A binder to this site on a MazG-like nucleotide pyrophosphohydrolase family protein from Bacillaceae has to satisfy two kinds of chemistry at once. The site is built from helices that set aromatic and aliphatic side chains among charged and polar ones, so covering the hydrophobic surface risks taking water away from groups that then need new partners. The binder is a nanobody of 123 residues. All structures and outcomes described here are computed predictions, with no measurement behind them.

Target sequence: MSDKNIVTETQESFYIYIERVARGAMNIAEKIREEQVGEAMNMIADFSEGVMWISQVIELMKNQNYKIDIDPTKLNEFLSEINEGLEREDYVIVADLFEYEIHPFFKQSQGERFIFEG

Starting nanobody sequence: EVQLVESGGGVVQPGGSLRLSCAASGFLIHLYITYWYRQAAGIERELIAAIRTNGRTTYVDSVKGRFTISRDNSENTMYLQMNSLRAEDTGLYYCARANLIGGPYRKEDVDIWGQGTLVTVSS

In silico complex, binder last:
Amino acid sequence: MSDKNIVTETQESFYIYIERVARGAMNIAEKIREEQVGEAMNMIADFSEGVMWISQVIELMKNQNYKIDIDPTKLNEFLSEINEGLEREDYVIVADLFEYEIHPFFKQSQGERFIFEG
Amino acid sequence: EVQLVESGGGVVQPGGSLRLSCAASGFLIHLYITYWYRQAAGIERELIAAIRTNGRTTYVDSVKGRFTISRDNSENTMYLQMNSLRAEDTGLYYCARANLIGGPYRKEDVDIWGQGTLVTVSS
């Protein structure tokens, strides 16, 4: 069944991506602390795109009666806090956010799976 | 199975146009970064165009302004419109999917390649 294969493939891609985001969060924090802000800004842009994709997939799976215990509102809060720190050029706060809040959130999220509730 | 299938290659005169298609099976094409690569004889595959999940497109300088990457989500298909073709555009054209949803475009992140479609530009 092609629709089931698409759902399964999307969910597997999601699990792989969550692991990569967790590692990416630490890499971003490290780049900021190494004063490689230009490179870190590119990585933060990629992170923001990835957060939007994560939210999109959660919504698509919800429409297929799958639920996952990952809070999309927390993701939006992270993006807002990142933007605030960047606007103030407070790179210490941005690095701390990635290392101590974003990274643990995604590390914990690695254990979550989509559950069919139909 | 997940796969990509290219079509639309052929022989064309310099200055001509071709449109390549890349049909995806087993996954939703708009949920992944997808690419066009090309390979001339004796050369490594080179990235020529990419389309991100948010629809943003990127091109290498040698094709910018002449090639357009696009996709039709209802057909689950990506396209490459190639205009003002030159002899150096001759090669095997591949579509590809990244195993990475965001981030920089890296060849090592490609997890699905198409079979390729041949484009020959000659007088």
């Amino acid at each position: 069944m092609s629709d089931k294969n698409i759902v399964t493939e999307t969910q597997e891609s999601f699990y792989i991506y969550i692991e990569r985001v967790a590692r990416g969060a630490m890499n971003i924090a490290e780049k900021i602390r190494e004063e490689q802000v230009g490179e870190a800004m590119n990585m933060i842009a990629d992170f923001s795109e990835g957060v939007m994709w994560i939210s999109q997939v959660i919504e698509l799976m919800k429409n297929q009666n799958y639920k996952i215990d990952i809070d999309p509102t927390k993701l939006n809060e992270f993006l807002s806090e990142i933007n605030e720190g960047l606007e103030r050029e407070d790179y210490v706060i941005v690095a701390d956010l990635f290392e101590y809040e974003i990274h643990p959130f995604f590390k914990q999220s690695q254990g979550e799976r989509f559950i069919f509730e139909g | 199975e997940v796969q990509l299938v290219e079509s639309g290659g052929g022989v064309v005169q310099p200055g001509g146009s071709l449109r390549l298609s890349c049909a995806a099976s087993g996954f939703l094409i708009h949920l992944y970064i997808t690419y066009w690569y090309r390979q001339a004889a004796g050369i490594e595959r080179e990235l020529i165009a990419a389309i991100r999940t948010n629809g943003r497109t990127t091109y290498v300088d040698s094709v910018k302004g002449r090639f357009t990457i696009s996709r039709d989500n209802s057909e689950n298909t990506m396209y490459l419109q190639m205009n003002s073709l030159r002899a150096e555009d001759t090669g095997l054209y591949y579509c590809a999917r990244a195993n990475l949803i965001g981030g920089p475009y890296r060849k090592e992140d490609v997890d699905i390649w198409g079979q390729g479609t041949l484009v020959t530009v000659s007088s």

Residues are numbered sequentially along each chain, without an antibody numbering scheme. Each variant is made from, and compared with, the working design, meaning the best sequence up to that point.

The first variant changes Tyr32 to Thr in CDR1, and computed binding goes down. The tyrosine lies against the target's Ser13 and forms a hydrogen bond with it, whereas threonine makes no lasting contact. Threonine also carries a hydroxyl, but is probably too short to deliver it. Tyr32 is retained.

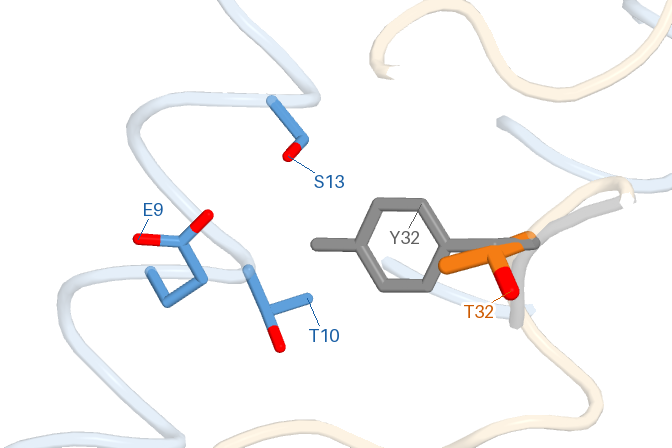
Tyr32 to Thr near the target's Glu9, Thr10 and Ser13, with the old side chain gray, the new one orange and target residues blue. In every panel, a dashed line is a polar contact in that particular model; a bond that most other predictions lack is treated as absent in the text.

Mutating Asn54 to Arg in CDR2 leaves the modelled interaction about the same. Asparagine only grazes the target's Glu49, and arginine rests against the target's Met52 instead of pairing with that acid. The added charge brings no evident benefit, and the mutation is not kept.

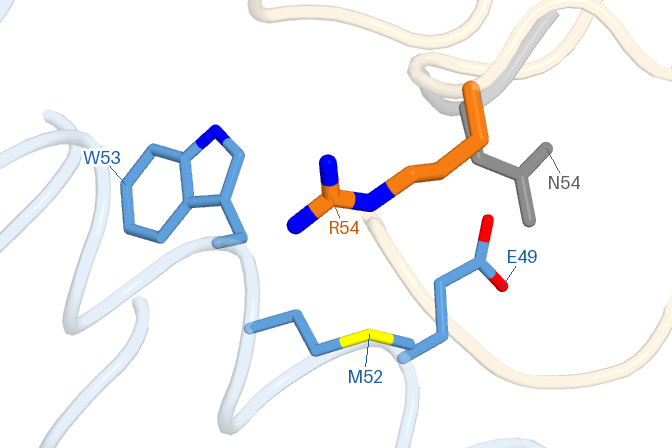
Asn54 to Arg, with the target's Glu49, Met52 and Trp53.

With Arg97 to Leu, at the base of CDR3, computed binding falls sharply. Arginine forms a salt bridge with the target's Glu9, which an uncharged leucine cannot do. The variant cannot be placed reliably on the target, so its contacts are unknown, but the result suggests that this charge pair helps anchor the nanobody. Arg97 stays.

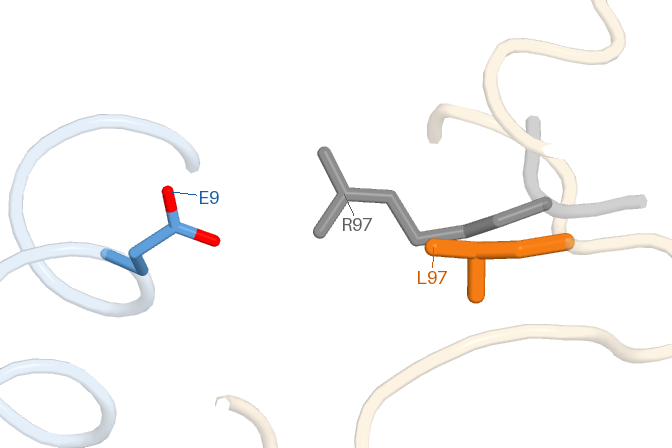
Arg97 to Leu, with the target's Glu9.

Combining Gly26 to Ala in CDR1 with Asn99 to Gly in CDR3 makes the modelled interaction much weaker. Position 26 only skims the target's Asn5, Ile6 and Glu9 in either form, while position 99 loses its hydrogen bond to the target's Arg20. The nanobody shifts: its Leu100 meets the target's Tyr17, but its Tyr32 and Thr53 stop packing against the target's Ser13 and Trp53, respectively. The lost bond and a more flexible loop are plausible causes, although the mutations are not tested separately. Both are dropped.

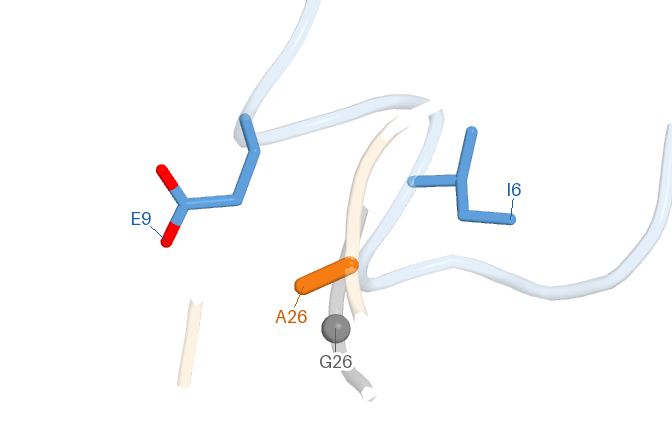
Gly26 to Ala, with the target's Ile6 and Glu9.

The CDR2 pair Arg52 to Tyr and Asn54 to Ser sends computed binding far down. Arg52 forms salt bridges with the target's Asp46 and Glu49, whereas tyrosine merely brushes Glu49, as position 54 does before and after. The binder's Ile101 and Pro104 gain some packing, and its Val2 loses contact with the target's Glu9. Removing a positive charge from an acidic patch is the likeliest cause, though the serine may contribute. The working design is unchanged.

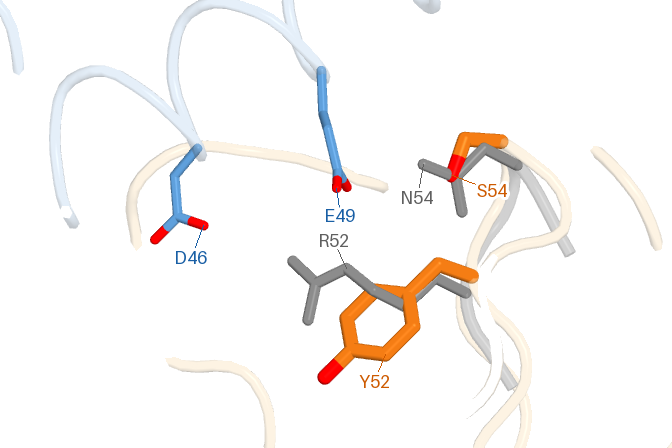
Arg52 to Tyr and Asn54 to Ser, with the target's Asp46 and Glu49.

Changing Ile101 to Pro in CDR3 makes the modelled interaction stronger. Isoleucine packs against the target's Trp53, and proline reaches the target's Tyr17 as well. Its compact ring appears to suit these aromatic neighbours and may also steady the loop. This variant becomes the working design.

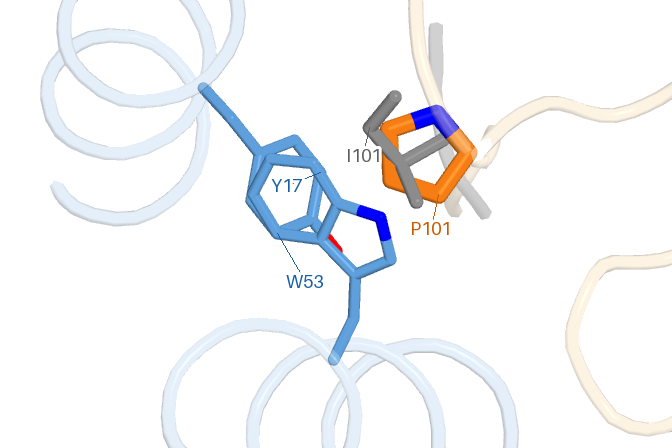
Ile101 to Pro, with the target's Tyr17 and Trp53.

When Asn99 to Ile and Gly102 to Phe are introduced together in CDR3, computed binding goes up. Both original residues make only marginal contact in the working design. Ile99 now packs against the target's Ser13, Ile16, Tyr17 and Arg20, with a backbone hydrogen bond to Arg20. Phe102 settles among the target's Tyr17, Arg20, Val21, Gly24, Ile28, Met43, Asp46 and Phe47, a largely hydrophobic surface that glycine has no side chain to cover.

The binding pose also moves. The binder's Leu100 trades packing against the target's Arg20 for a backbone hydrogen bond to it and gains contact with Trp53. The backbone of its Gly103 bonds to the target's Asp46, while its Pro101 leaves both aromatic partners. Greater burial of nonpolar surface probably explains the gain, but the credit belongs to the pair, and both are carried forward.

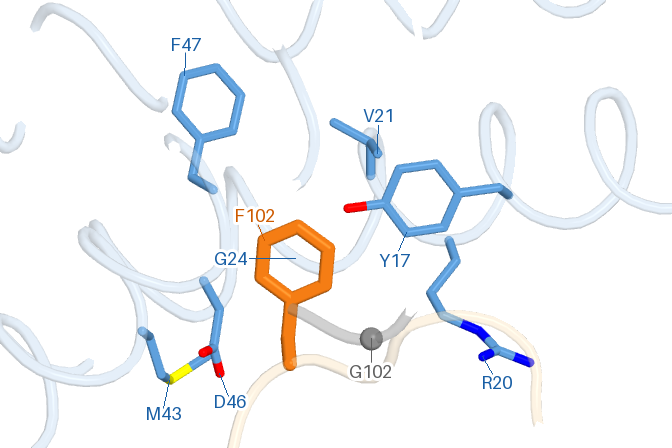
Gly102 to Phe, with the old binder laid onto the new pose, among the target's Tyr17, Arg20, Val21, Gly24, Met43, Asp46 and Phe47.

Thr58 to His, in CDR2, leaves computed binding essentially unchanged. Neither residue is in sustained contact with the target, which is consistent with a position outside the interface. The working design keeps its threonine.

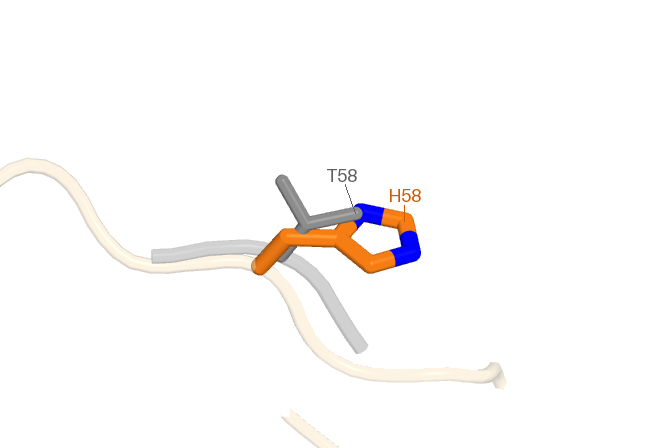
Thr58 to His, with no target residue close enough to be drawn.

After His30 to Ser in CDR1, the modelled interaction holds about level. Histidine has only a glancing contact with the target's Gln56, and serine has no stable partner, so there seems to be little to lose here. The mutation is set aside.

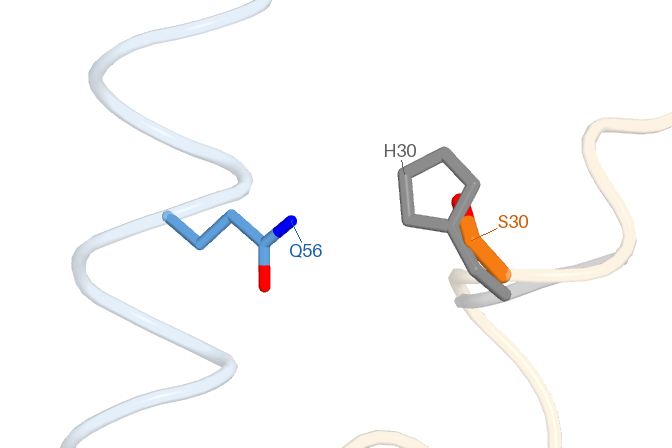
His30 to Ser, with the target's Gln56.

A variant carrying Asn54 to Ser in CDR2 and Leu100 to Trp in CDR3 has a far weaker modelled interaction. Serine preserves the packing that position 54 now makes with the target's Glu49 and adds a hydrogen bond. Tryptophan, however, gives up leucine's place against the target's Tyr17 and Trp53, along with its backbone bond to Arg20, and lies against Ile16 and Arg20. The binder's Pro101 regains Tyr17, but its Ile99 loses Ser13, Tyr17 and its own bond to Arg20. The bulky indole may be disrupting the loop, although its effect is not isolated. Neither mutation is kept.

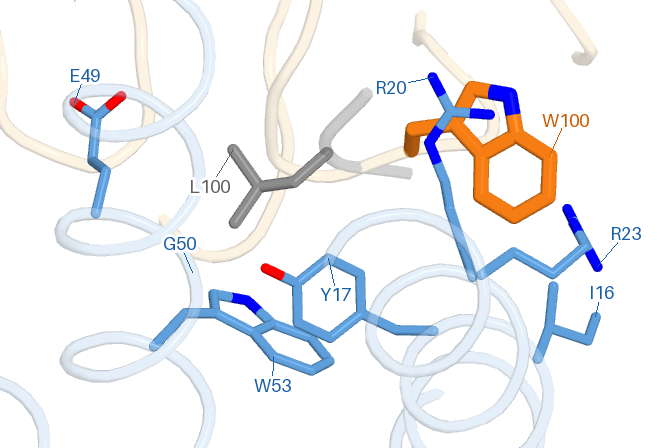
Leu100 to Trp, with the target's Ile16, Tyr17, Arg20, Arg23, Glu49, Gly50 and Trp53.

Pro101 to Ile restores the starting residue in CDR3, and computed binding rises. Either side chain only skims the target's Arg20 and Asp46, so the local contacts do not explain the result. Elsewhere, the binder's Thr53 gains a backbone hydrogen bond to the target's Glu49, and its Phe102 loses contact with Met43. Proline was favored before positions 99 and 102 changed, which suggests that the preference here depends on the surrounding loop. Ile101 enters the working design.

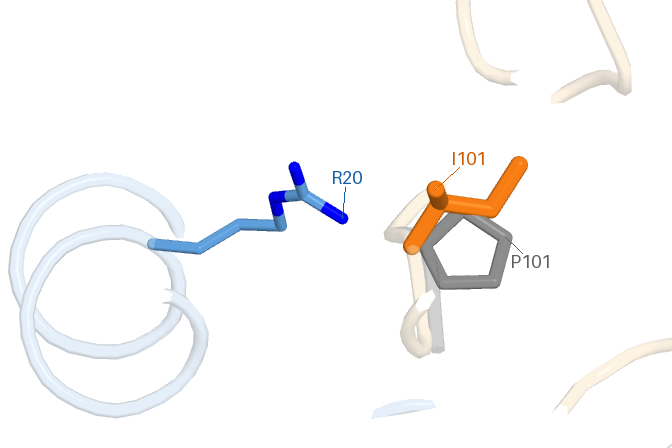
Pro101 to Ile, with the target's Arg20.

Pairing Thr53 to His in CDR2 with Arg97 to Leu in CDR3 lowers computed binding greatly. Histidine lies against the target's Glu49 and Trp53 but lacks threonine's hydrogen bonds to Glu49, and leucine forfeits the salt bridge to the target's Glu9. The binder's Arg56 gains a salt bridge to Glu49, while its Arg52, Asn54 and Leu100 cease to pack there. Arg97 to Leu was very costly on its own and could account for the loss, leaving the histidine's share uncertain. Both are discarded.

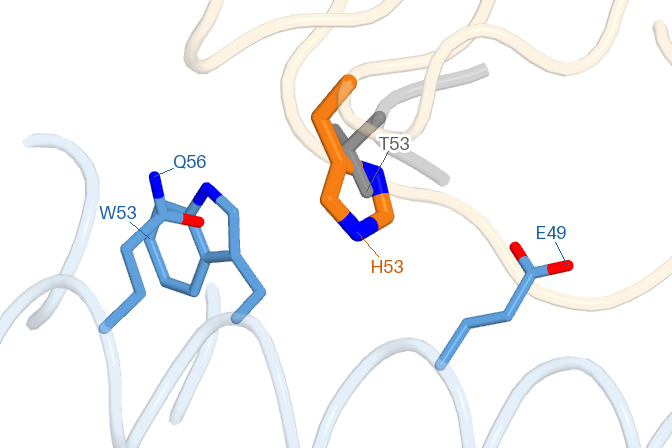
Thr53 to His, with the target's Glu49, Trp53 and Gln56.

With Leu31 to Met in CDR1 and Leu100 to Thr in CDR3, the modelled interaction gets weaker. Methionine keeps the backbone hydrogen bond to the target's Trp53 and the contact with Leu60, and packs against Trp53 in place of Gln56. Threonine holds on to the target's Tyr17 and Arg20 but no longer reaches Glu49 or Trp53. Glu49 also gains a salt bridge from the binder's Arg56 and loses its backbone bond with Thr53. The smaller, more polar residue at position 100 is a plausible but unproven cause, and both leucines remain.

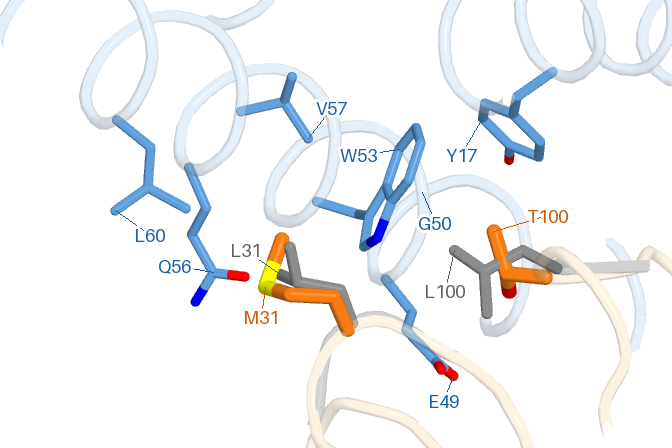
Leu100 to Thr and Leu31 to Met, with the target's Tyr17, Glu49, Gly50, Trp53, Gln56, Val57 and Leu60.

Leu31 to Tyr, in CDR1, makes no appreciable difference to computed binding. Tyrosine retains the backbone bond to the target's Trp53 and the packing against Gln56 and Leu60, and adds Val57. A backbone bond needs no particular side chain, which may explain the tolerance. Leu31 is retained.

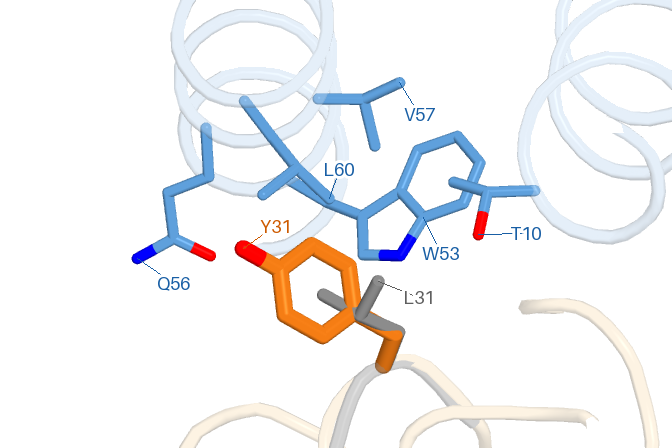
Leu31 to Tyr, with the target's Thr10, Trp53, Gln56, Val57 and Leu60.

Mutating Gly103 to His in CDR3 leaves the modelled interaction much as it was. The backbone hydrogen bond to the target's Asp46 fades to a faint contact, and the binder's Phe102 loses the target's Ile28. These contacts may contribute little, or their loss may be offset in some unseen way. The mutation is not adopted.

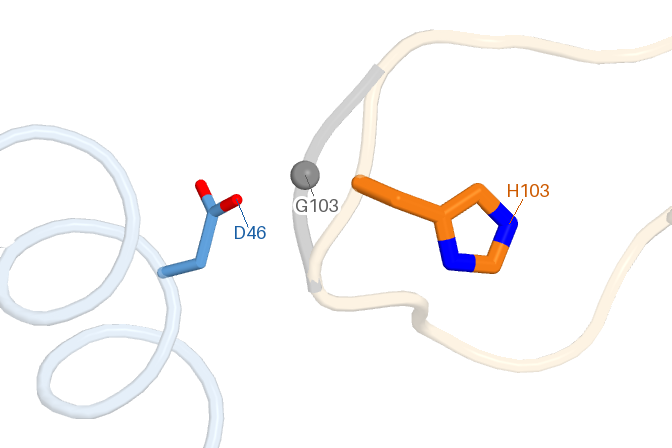
Gly103 to His, with the target's Asp46.

The best design overall is the working design obtained with Pro101 to Ile. Because position 101 has returned to its original residue, it differs from the start only by Asn99 to Ile and Gly102 to Phe. Its computed binding is far stronger than that of the start, and its interface is predicted with confidence.

Final nanobody sequence: EVQLVESGGGVVQPGGSLRLSCAASGFLIHLYITYWYRQAAGIERELIAAIRTNGRTTYVDSVKGRFTISRDNSENTMYLQMNSLRAEDTGLYYCARAILIFGPYRKEDVDIWGQGTLVTVSS

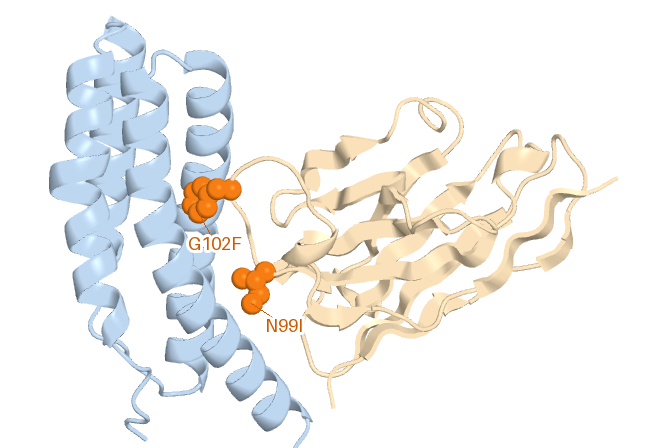
The whole final complex, with the target pale blue, the binder pale orange and the side chains that differ from the start as orange spheres.

Against this target, the predictions favor a hydrophobic CDR3 supported by positive charges. In the binder, aliphatic Ile99 lies along the target helix from Ser13 to Arg20, Leu100 spans the target's Tyr17 and Trp53, and aromatic Phe102 covers the surface around Val21, Ile28 and Phe47. The binder's Arg97 pairs with the target's Glu9, and its Arg52 with Asp46 and Glu49, joined at Asp46 by Arg56. Its Tyr32 and Thr53 supply hydrogen bonds to the target's Ser13 and Glu49, respectively.

Binder positions 30, 31, 54, 58 and 103 tolerate the single mutations tried, without benefit, and position 101 is best chosen together with its neighbours. The predictions argue against removing the charge at position 97 or shortening Tyr32. On the less direct evidence of paired mutations, they also disfavor losing Arg52, placing glycine at position 99, and exchanging Leu100 for either a much bulkier residue or a small polar one.